# Mutating a minibinder against a CopG domain protein

The target was a ribbon-helix-helix CopG domain-containing protein from Limosilactobacillus. Its binding site combined strands, helices and loops, and included several lysines and arginines.

Target sequence: MPKQTTIRLPIELTQSVDELAERLGFSRSDIIKTAILRYLLTDRLNDFNETTVGSGNFVRTVIYLNDNLKGYLKQLSSATNTSINALIIYATLKTCDHYSKLLTELGL

Starting binder, a helical design of 75 residues: SNALKRRMARELQAYLRAAMEELKGNPAAVSSLQQLLDDAEEMEANPEKYEEFEIDDLAMDVRPAVRLEREKAAQ

Predicted structure:
């Protein structure tokens, strides 16, 4: 049985995720897992700024990751010298930015 | 093991507390690091809830966060 994984999301990002989730009929966890699949299955972390991760005010959020995805994220973390939490924040920021703009253009 | 995880978490707390003492003249810097300290304390108190890699992951965030607050305070 996979263990819960706790991540820290900045408060403002969490608000954006929850708003997007409501617009799409998803949960917060659905948005975060979508972000992982969309942006972390690539080698490109061009806009990542490590100084925005792990400091300031954040919300603790639980996601469930199976062993395969957890293993991939551990490898990516090691290869990039970047925490899994930071990678997830990066991916989640990109997802919120992309889909919020798209939904606004579509009037949704 | 839980004993190893507790030791890792205690080391992070010691590092954070030293940095926060150094920065005590800057309440914003101390506040920015407080939630990381809270996380490290939680991991020590409940090591069975976390895998070793999650504590390593926190450590990877703590070090740049402290560096940033030190740099901001020096300006």
């Amino acid at each position: 049985m996979p263990k819960q994984t706790t991540i820290r999301l900045p408060i403002e990002l969490t608000q954006s995720v929850d708003e997007l989730a409501e617009r799409l009929g998803f949960s917060r966890s659905d948005i975060i897992k979508t972000a992982i699949l969309r942006y972390l299955l690539t080698d490109r972390l061009n806009d990542f700024n490590e100084t925005t991760v792990g400091s300031g005010n954040f919300v603790r959020t639980v996601i469930y990751l199976n062993d395969n995805l957890k293993g991939y994220l551990k490898q990516l973390s090691s290869a990039t010298n970047t925490s899994i939490n930071a990678l997830i924040i990066y991916a989640t920021l990109k997802t919120c930015d992309h889909y919020s703009k798209l939904l606004t253009e579509l009037g949704l | 093991s839980n004993a190893l995880k507790r030791r890792m978490a205690r080391e992070l707390q010691a590092y954070l507390r030293a940095a926060m003492e150094e920065l005590k003249g800057n309440p914003a810097a101390v506040s920015s690091l407080q939630q990381l300290l809270d996380d490290a304390e939680e991991m020590e108190a409940n090591p069975e809830k976390y895998e070793e890699f999650e504590i390593d992951d926190l450590a990877m965030d703590v070090r740049p966060a402290v560096r940033l607050e030190r740099e901001k305070a020096a300006q």

A script chose each mutation and applied it to the best design so far. All structures and changes in binding described here were predicted, not measured.

## Round 1: Ala65 to Phe

Ala65 to Phe was expected to leave the complex about as stable as before. In the binder's third helix, either side chain lay against target Ser55, so the ring found no new partner. Ala65 stayed.

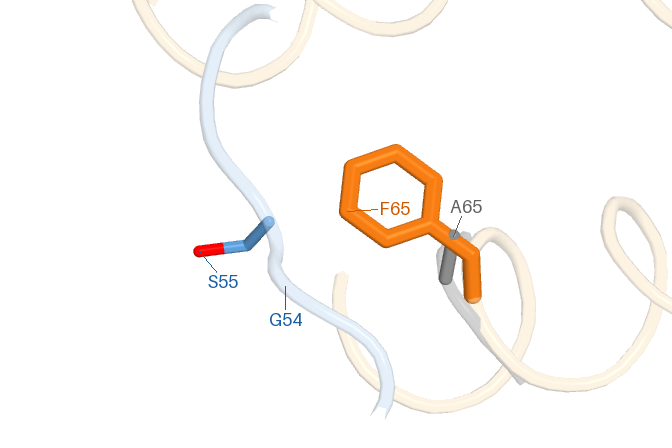
Ala65 to Phe near target Gly54 and Ser55, with the old side chain gray, the new one orange and target residues blue. These views use one predicted model apiece and draw its polar contacts as dashes; the text follows the consensus of the predictions, so the two can differ.

## Round 2: Asp57 to Leu

Asp57 to Leu, in the third helix, strongly disfavored predicted binding. The aspartate had rested against target Ser83 and Ile84 and hydrogen-bonded to the backbone of Ile84 and Asn85. A leucine side chain cannot form such bonds, which probably explained why the variant could not be placed reliably.

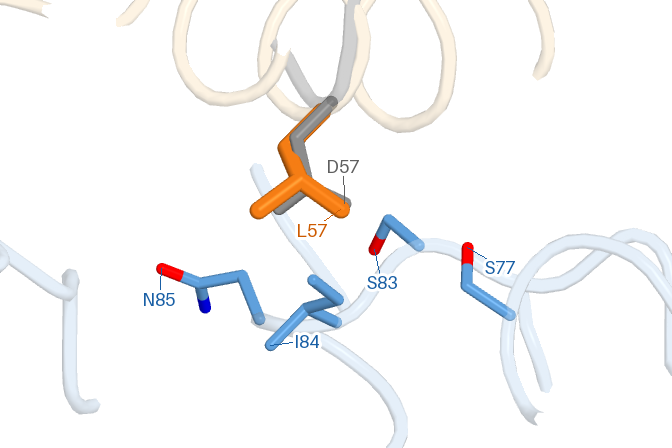
Asp57 to Leu, overlaid on the earlier pose, with target Ser83, Ile84 and Asn85.

## Round 3: Glu42 to Asp

With Glu42 to Asp, estimated affinity rose above that of the starting design, and the mutation was kept. Neither residue at this second-helix position made a lasting target contact. Binder Glu54 gained a hydrogen bond to the backbone of target Thr6, so the benefit may have been indirect.

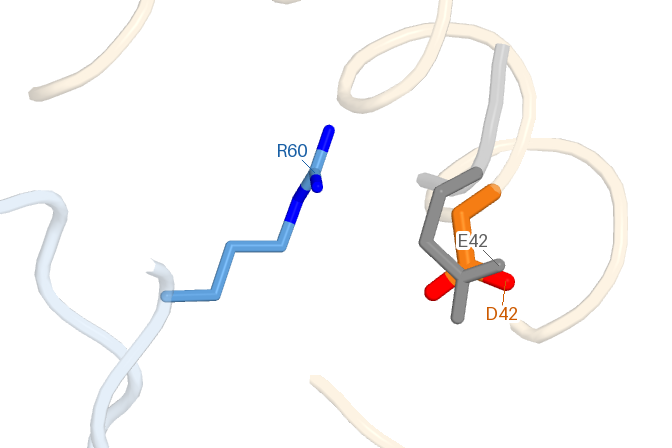
Glu42 to Asp, with target Arg60.

## Round 4: Leu58 to Phe

The predicted consequence of Leu58 to Phe was stronger binding, and it was carried forward. In the third helix, leucine had only grazed target Arg8, whereas phenylalanine packed against it. Aromatic faces suit arginine's flat, positive group, which may have outweighed the loss of binder Asp61's salt bridge to the same arginine.

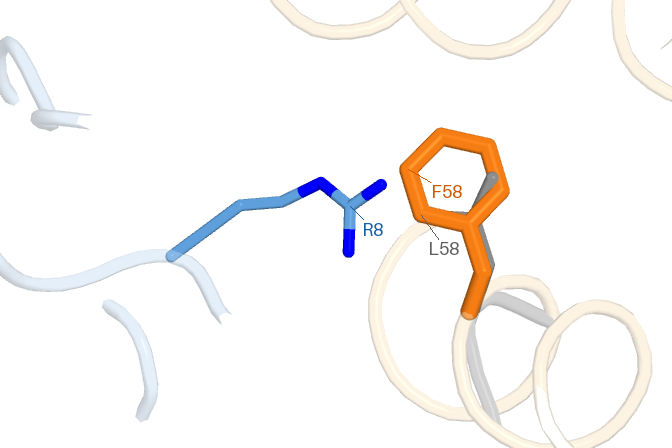
Leu58 to Phe, with target Arg8.

## Round 5: Asp39 to Phe

In the models, Asp39 to Phe appeared to compromise binding severely. This second-helix aspartate had formed salt bridges with target Arg8 and Arg60. The variant had no dependable placement, suggesting that a ring could not substitute for negative charge here.

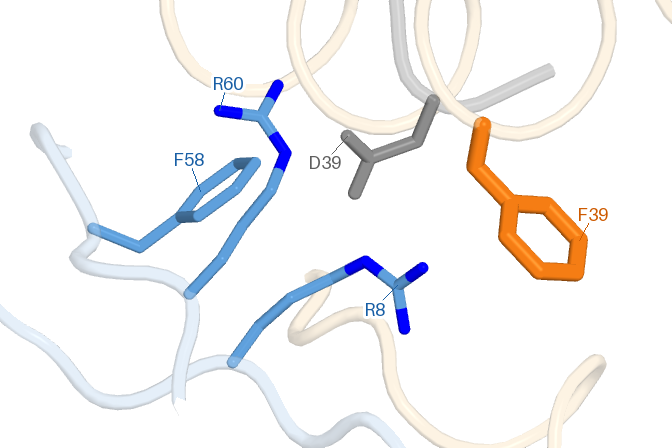
Asp39 to Phe, overlaid on the earlier pose, with target Arg8, Phe58 and Arg60.

## Round 6: Asp57 to Lys

Asp57 to Lys was expected to weaken the complex greatly, and no convincing arrangement emerged. Like leucine, lysine lacks a side-chain acceptor for the backbone of target Ile84 and Asn85. Polarity alone was apparently insufficient.

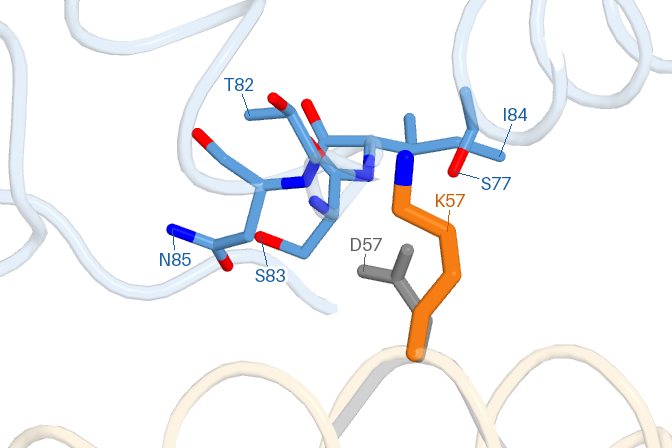
Asp57 to Lys, overlaid on the earlier pose, with target Ser83, Ile84 and Asn85.

## Round 7: Glu54 to Phe

Glu54 to Phe, in the third helix, heavily disfavored modelled binding. Glutamate had touched target Thr5 and hydrogen-bonded to the backbone of Thr6. The ring contacted both threonines, but that packing seemingly could not repay the lost bond to the strand.

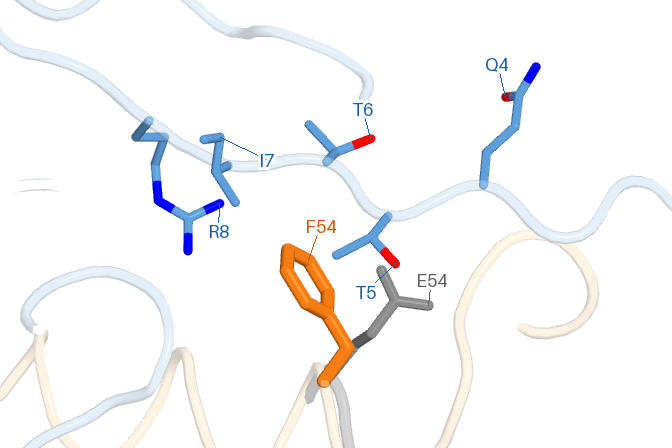
Glu54 to Phe, with target Gln4 through Arg8.

## Round 8: Tyr50 to Glu

The Tyr50 to Glu variant's estimated affinity was far below that of the best design so far. This loop tyrosine had only brushed target Lys3 and Thr6, yet the variant's position became uncertain. Those contacts did not explain the drop; perhaps the ring supported the binder's own fold.

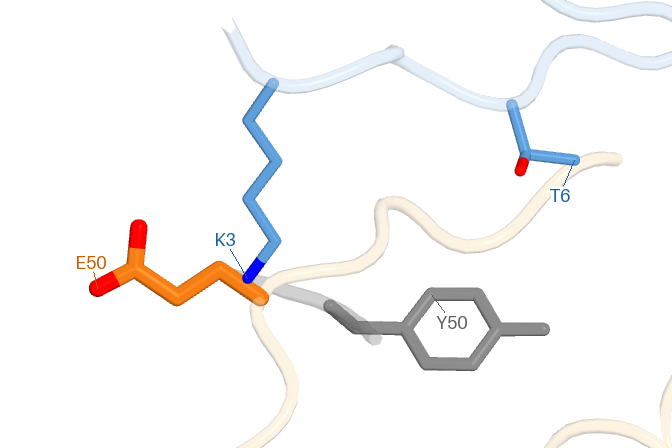
Tyr50 to Glu, overlaid on the earlier pose, with target Lys3 and Thr6.

## Round 9: Phe58 to Tyr

Changing binder Phe58 to Tyr resulted in weaker predicted binding. Tyrosine scarcely reached target Arg8, whose salt bridge passed from binder Asp39 to Asp61. The added hydroxyl may have disturbed the fit between ring and arginine.

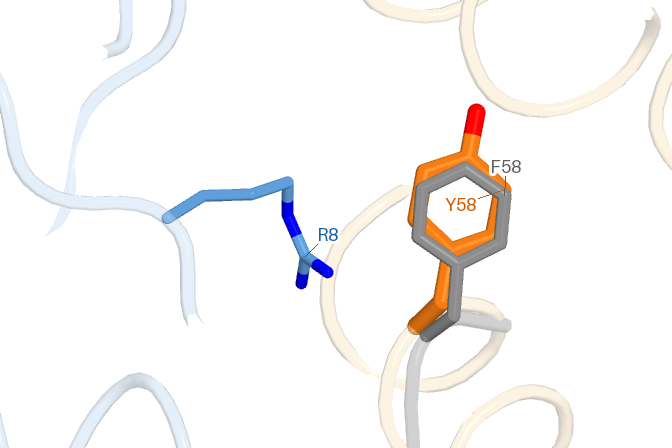
Binder Phe58 to Tyr, with target Arg8.

## Round 10: Phe58 to Asp

By the calculations, binder Phe58 to Asp appeared to damage binding badly, leaving no trustworthy placement. Although aspartate could in principle pair with target Arg8, this position seemed to need a nonpolar ring more than an opposite charge.

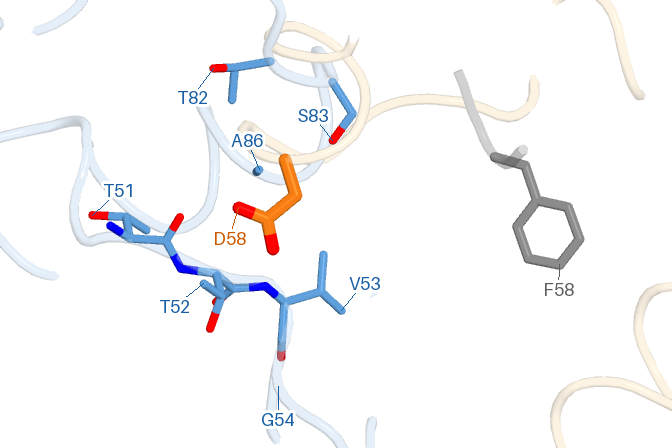
Binder Phe58 to Asp, overlaid on the earlier pose, with target residues including Val53, Ser83 and Ala86.

## Round 11: Phe53 to Asp

Phe53 to Asp was expected to destabilize the complex greatly. This third-helix ring had nestled against target Lys70, Lys74 and Ile84. Aspartate reached only Lys74, forming a salt bridge, while binder Glu51 lost its bridge to Lys70. The lysines' hydrocarbon stems and the isoleucine probably favored a nonpolar partner.

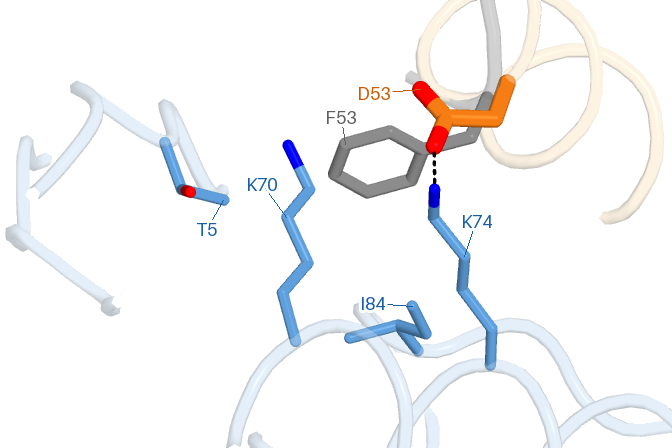
Phe53 to Asp, with target Thr5, Lys70, Lys74 and Ile84.

## Round 12: Met60 to Tyr

Met60 to Tyr, in the third helix, strongly disfavored computed binding. Both residues lay against target Asn81, Thr82 and Ser83, so the contacts offered no clear explanation. Flexible methionine may have followed this loop better than a rigid ring.

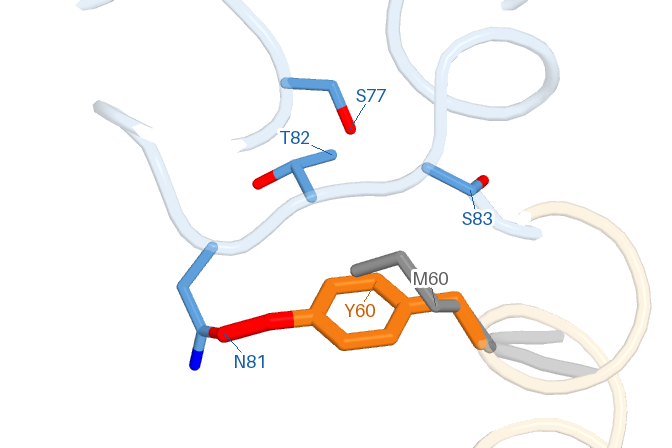
Met60 to Tyr, with target Asn81, Thr82 and Ser83.

## Round 13: Leu36 to Tyr

The Leu36 to Tyr variant's estimated affinity exceeded that of the best design so far, and Tyr36 joined Asp42 and Phe58 in the binder. From the second helix, leucine had hardly met the target's own Phe58, whereas tyrosine packed against it. Contact between the aromatic residues plausibly helped, and binder Leu68 also gained contact with target Gly54.

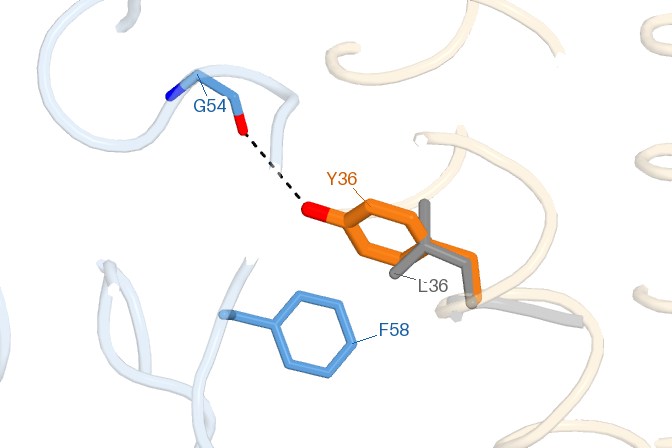
Leu36 to Tyr, with target Gly54 and Phe58.

## Round 14: Glu51 to Lys

The predicted consequence of Glu51 to Lys was much weaker binding. This loop glutamate had leaned on target Lys3 and formed a salt bridge with Lys70. The replacement merely skimmed Lys3, and its positive charge was probably unwelcome near both lysines.

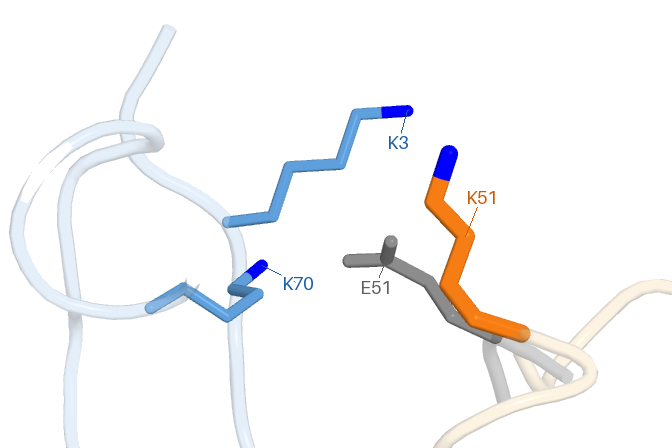
Glu51 to Lys, with target Lys3 and Lys70.

## Round 15: Lys49 to Ser

In the models, Lys49 to Ser appeared to impair binding severely. This loop position lost only a marginal contact with target Lys3, too little to explain the result. Elsewhere, binder Asp39 lost its bridge to target Arg8 and binder Gln35 its hydrogen bond to target Arg60, suggesting an indirect effect.

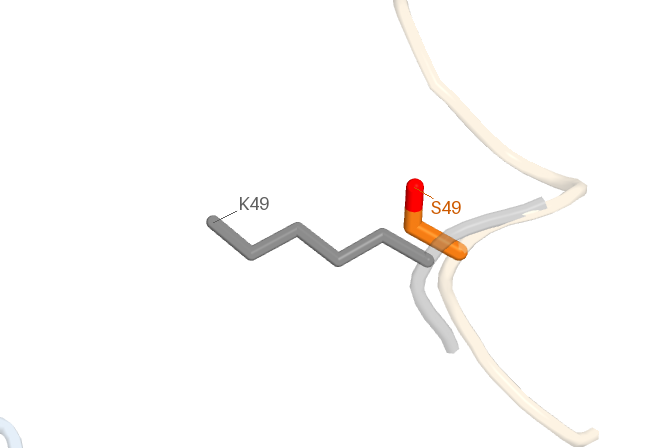
Lys49 to Ser, with no target residue close enough to draw.

## Round 16: Phe53 to Asp

Phe53 to Asp, now alongside Tyr36, was again expected to weaken the complex greatly. Aspartate paired with target Lys74 but gave up packing against Lys70 and Ile84. Even a new salt bridge from binder Glu54 to target Lys70 apparently could not compensate.

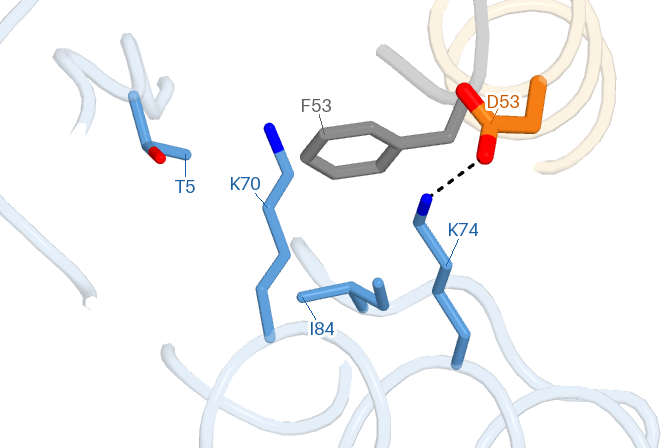
Phe53 to Asp, with target Thr5, Lys70, Lys74 and Ile84.

## Round 17: Phe53 to Tyr

Phe53 to Tyr sharply disfavored predicted binding. Tyrosine retained contact with target Lys70, Lys74 and Ile84, so its partners did not explain the loss. Its hydroxyl may have been poorly accommodated, and binder Asp39 lost its bridge to target Arg8, as with aspartate at position 53.

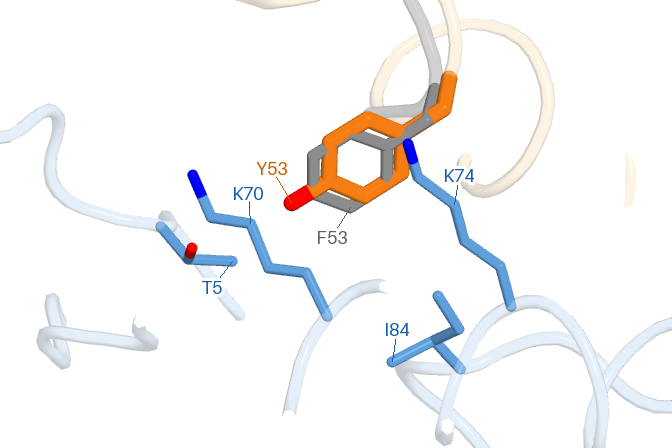
Phe53 to Tyr, with target Thr5, Lys70, Lys74 and Ile84.

## Round 18: Met60 to Gln

The Met60 to Gln variant's estimated affinity was lower than that of the best design so far. Glutamine still touched target Thr82 and Ser83 but lost Asn81. The penalty was smaller than tyrosine's, suggesting that a flexible shape mattered and that a nonpolar chain fitted best.

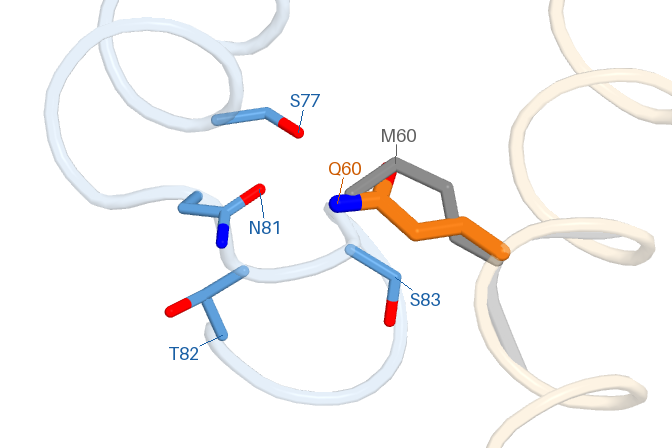
Met60 to Gln, with target Asn81, Thr82 and Ser83.

## The design with Asp42, Phe58 and Tyr36

The best design overall carried Glu42 to Asp, Leu58 to Phe and Leu36 to Tyr. Its interface was modelled with confidence, and it was predicted to bind far better than the starting design.

Final sequence: SNALKRRMARELQAYLRAAMEELKGNPAAVSSLQQYLDDAEDMEANPEKYEEFEIDDFAMDVRPAVRLEREKAAQ

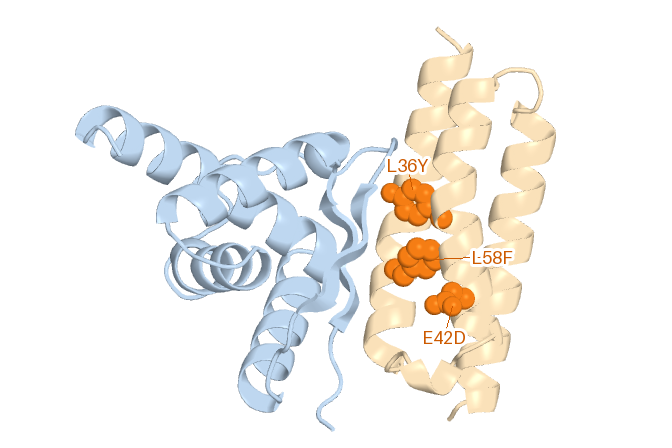
The final complex, with the target pale blue, the binder pale orange and the mutated side chains as orange spheres.

## What this target wants from a binder

The predictions favored acidic binder residues in two roles. Asp39 and Glu51 supplied salt bridges, the first to target Arg8 and Arg60 and the second to Lys70. Glu54 and Asp57 hydrogen-bonded to the target backbone, the first at Thr6 and the second at Ile84 and Asn85.

They also favored closely fitted packing: binder Tyr36 against target Phe58, binder Phe58 against target Arg8, binder Phe53 against target Lys70, Lys74 and Ile84, and flexible Met60 along the target loop from Asn81 to Ser83. Binder Asp42, Lys49 and Tyr50 were preferred despite having little or no direct contact.

The predictions argued against exchanging the interface acids for nonpolar or positive residues, replacing either interface phenylalanine with aspartate or even tyrosine, and putting a bulky ring or polar amide at position 60. A basic target residue did not always call for an acidic partner: at binder positions 53 and 58, the models preferred a plain aromatic ring.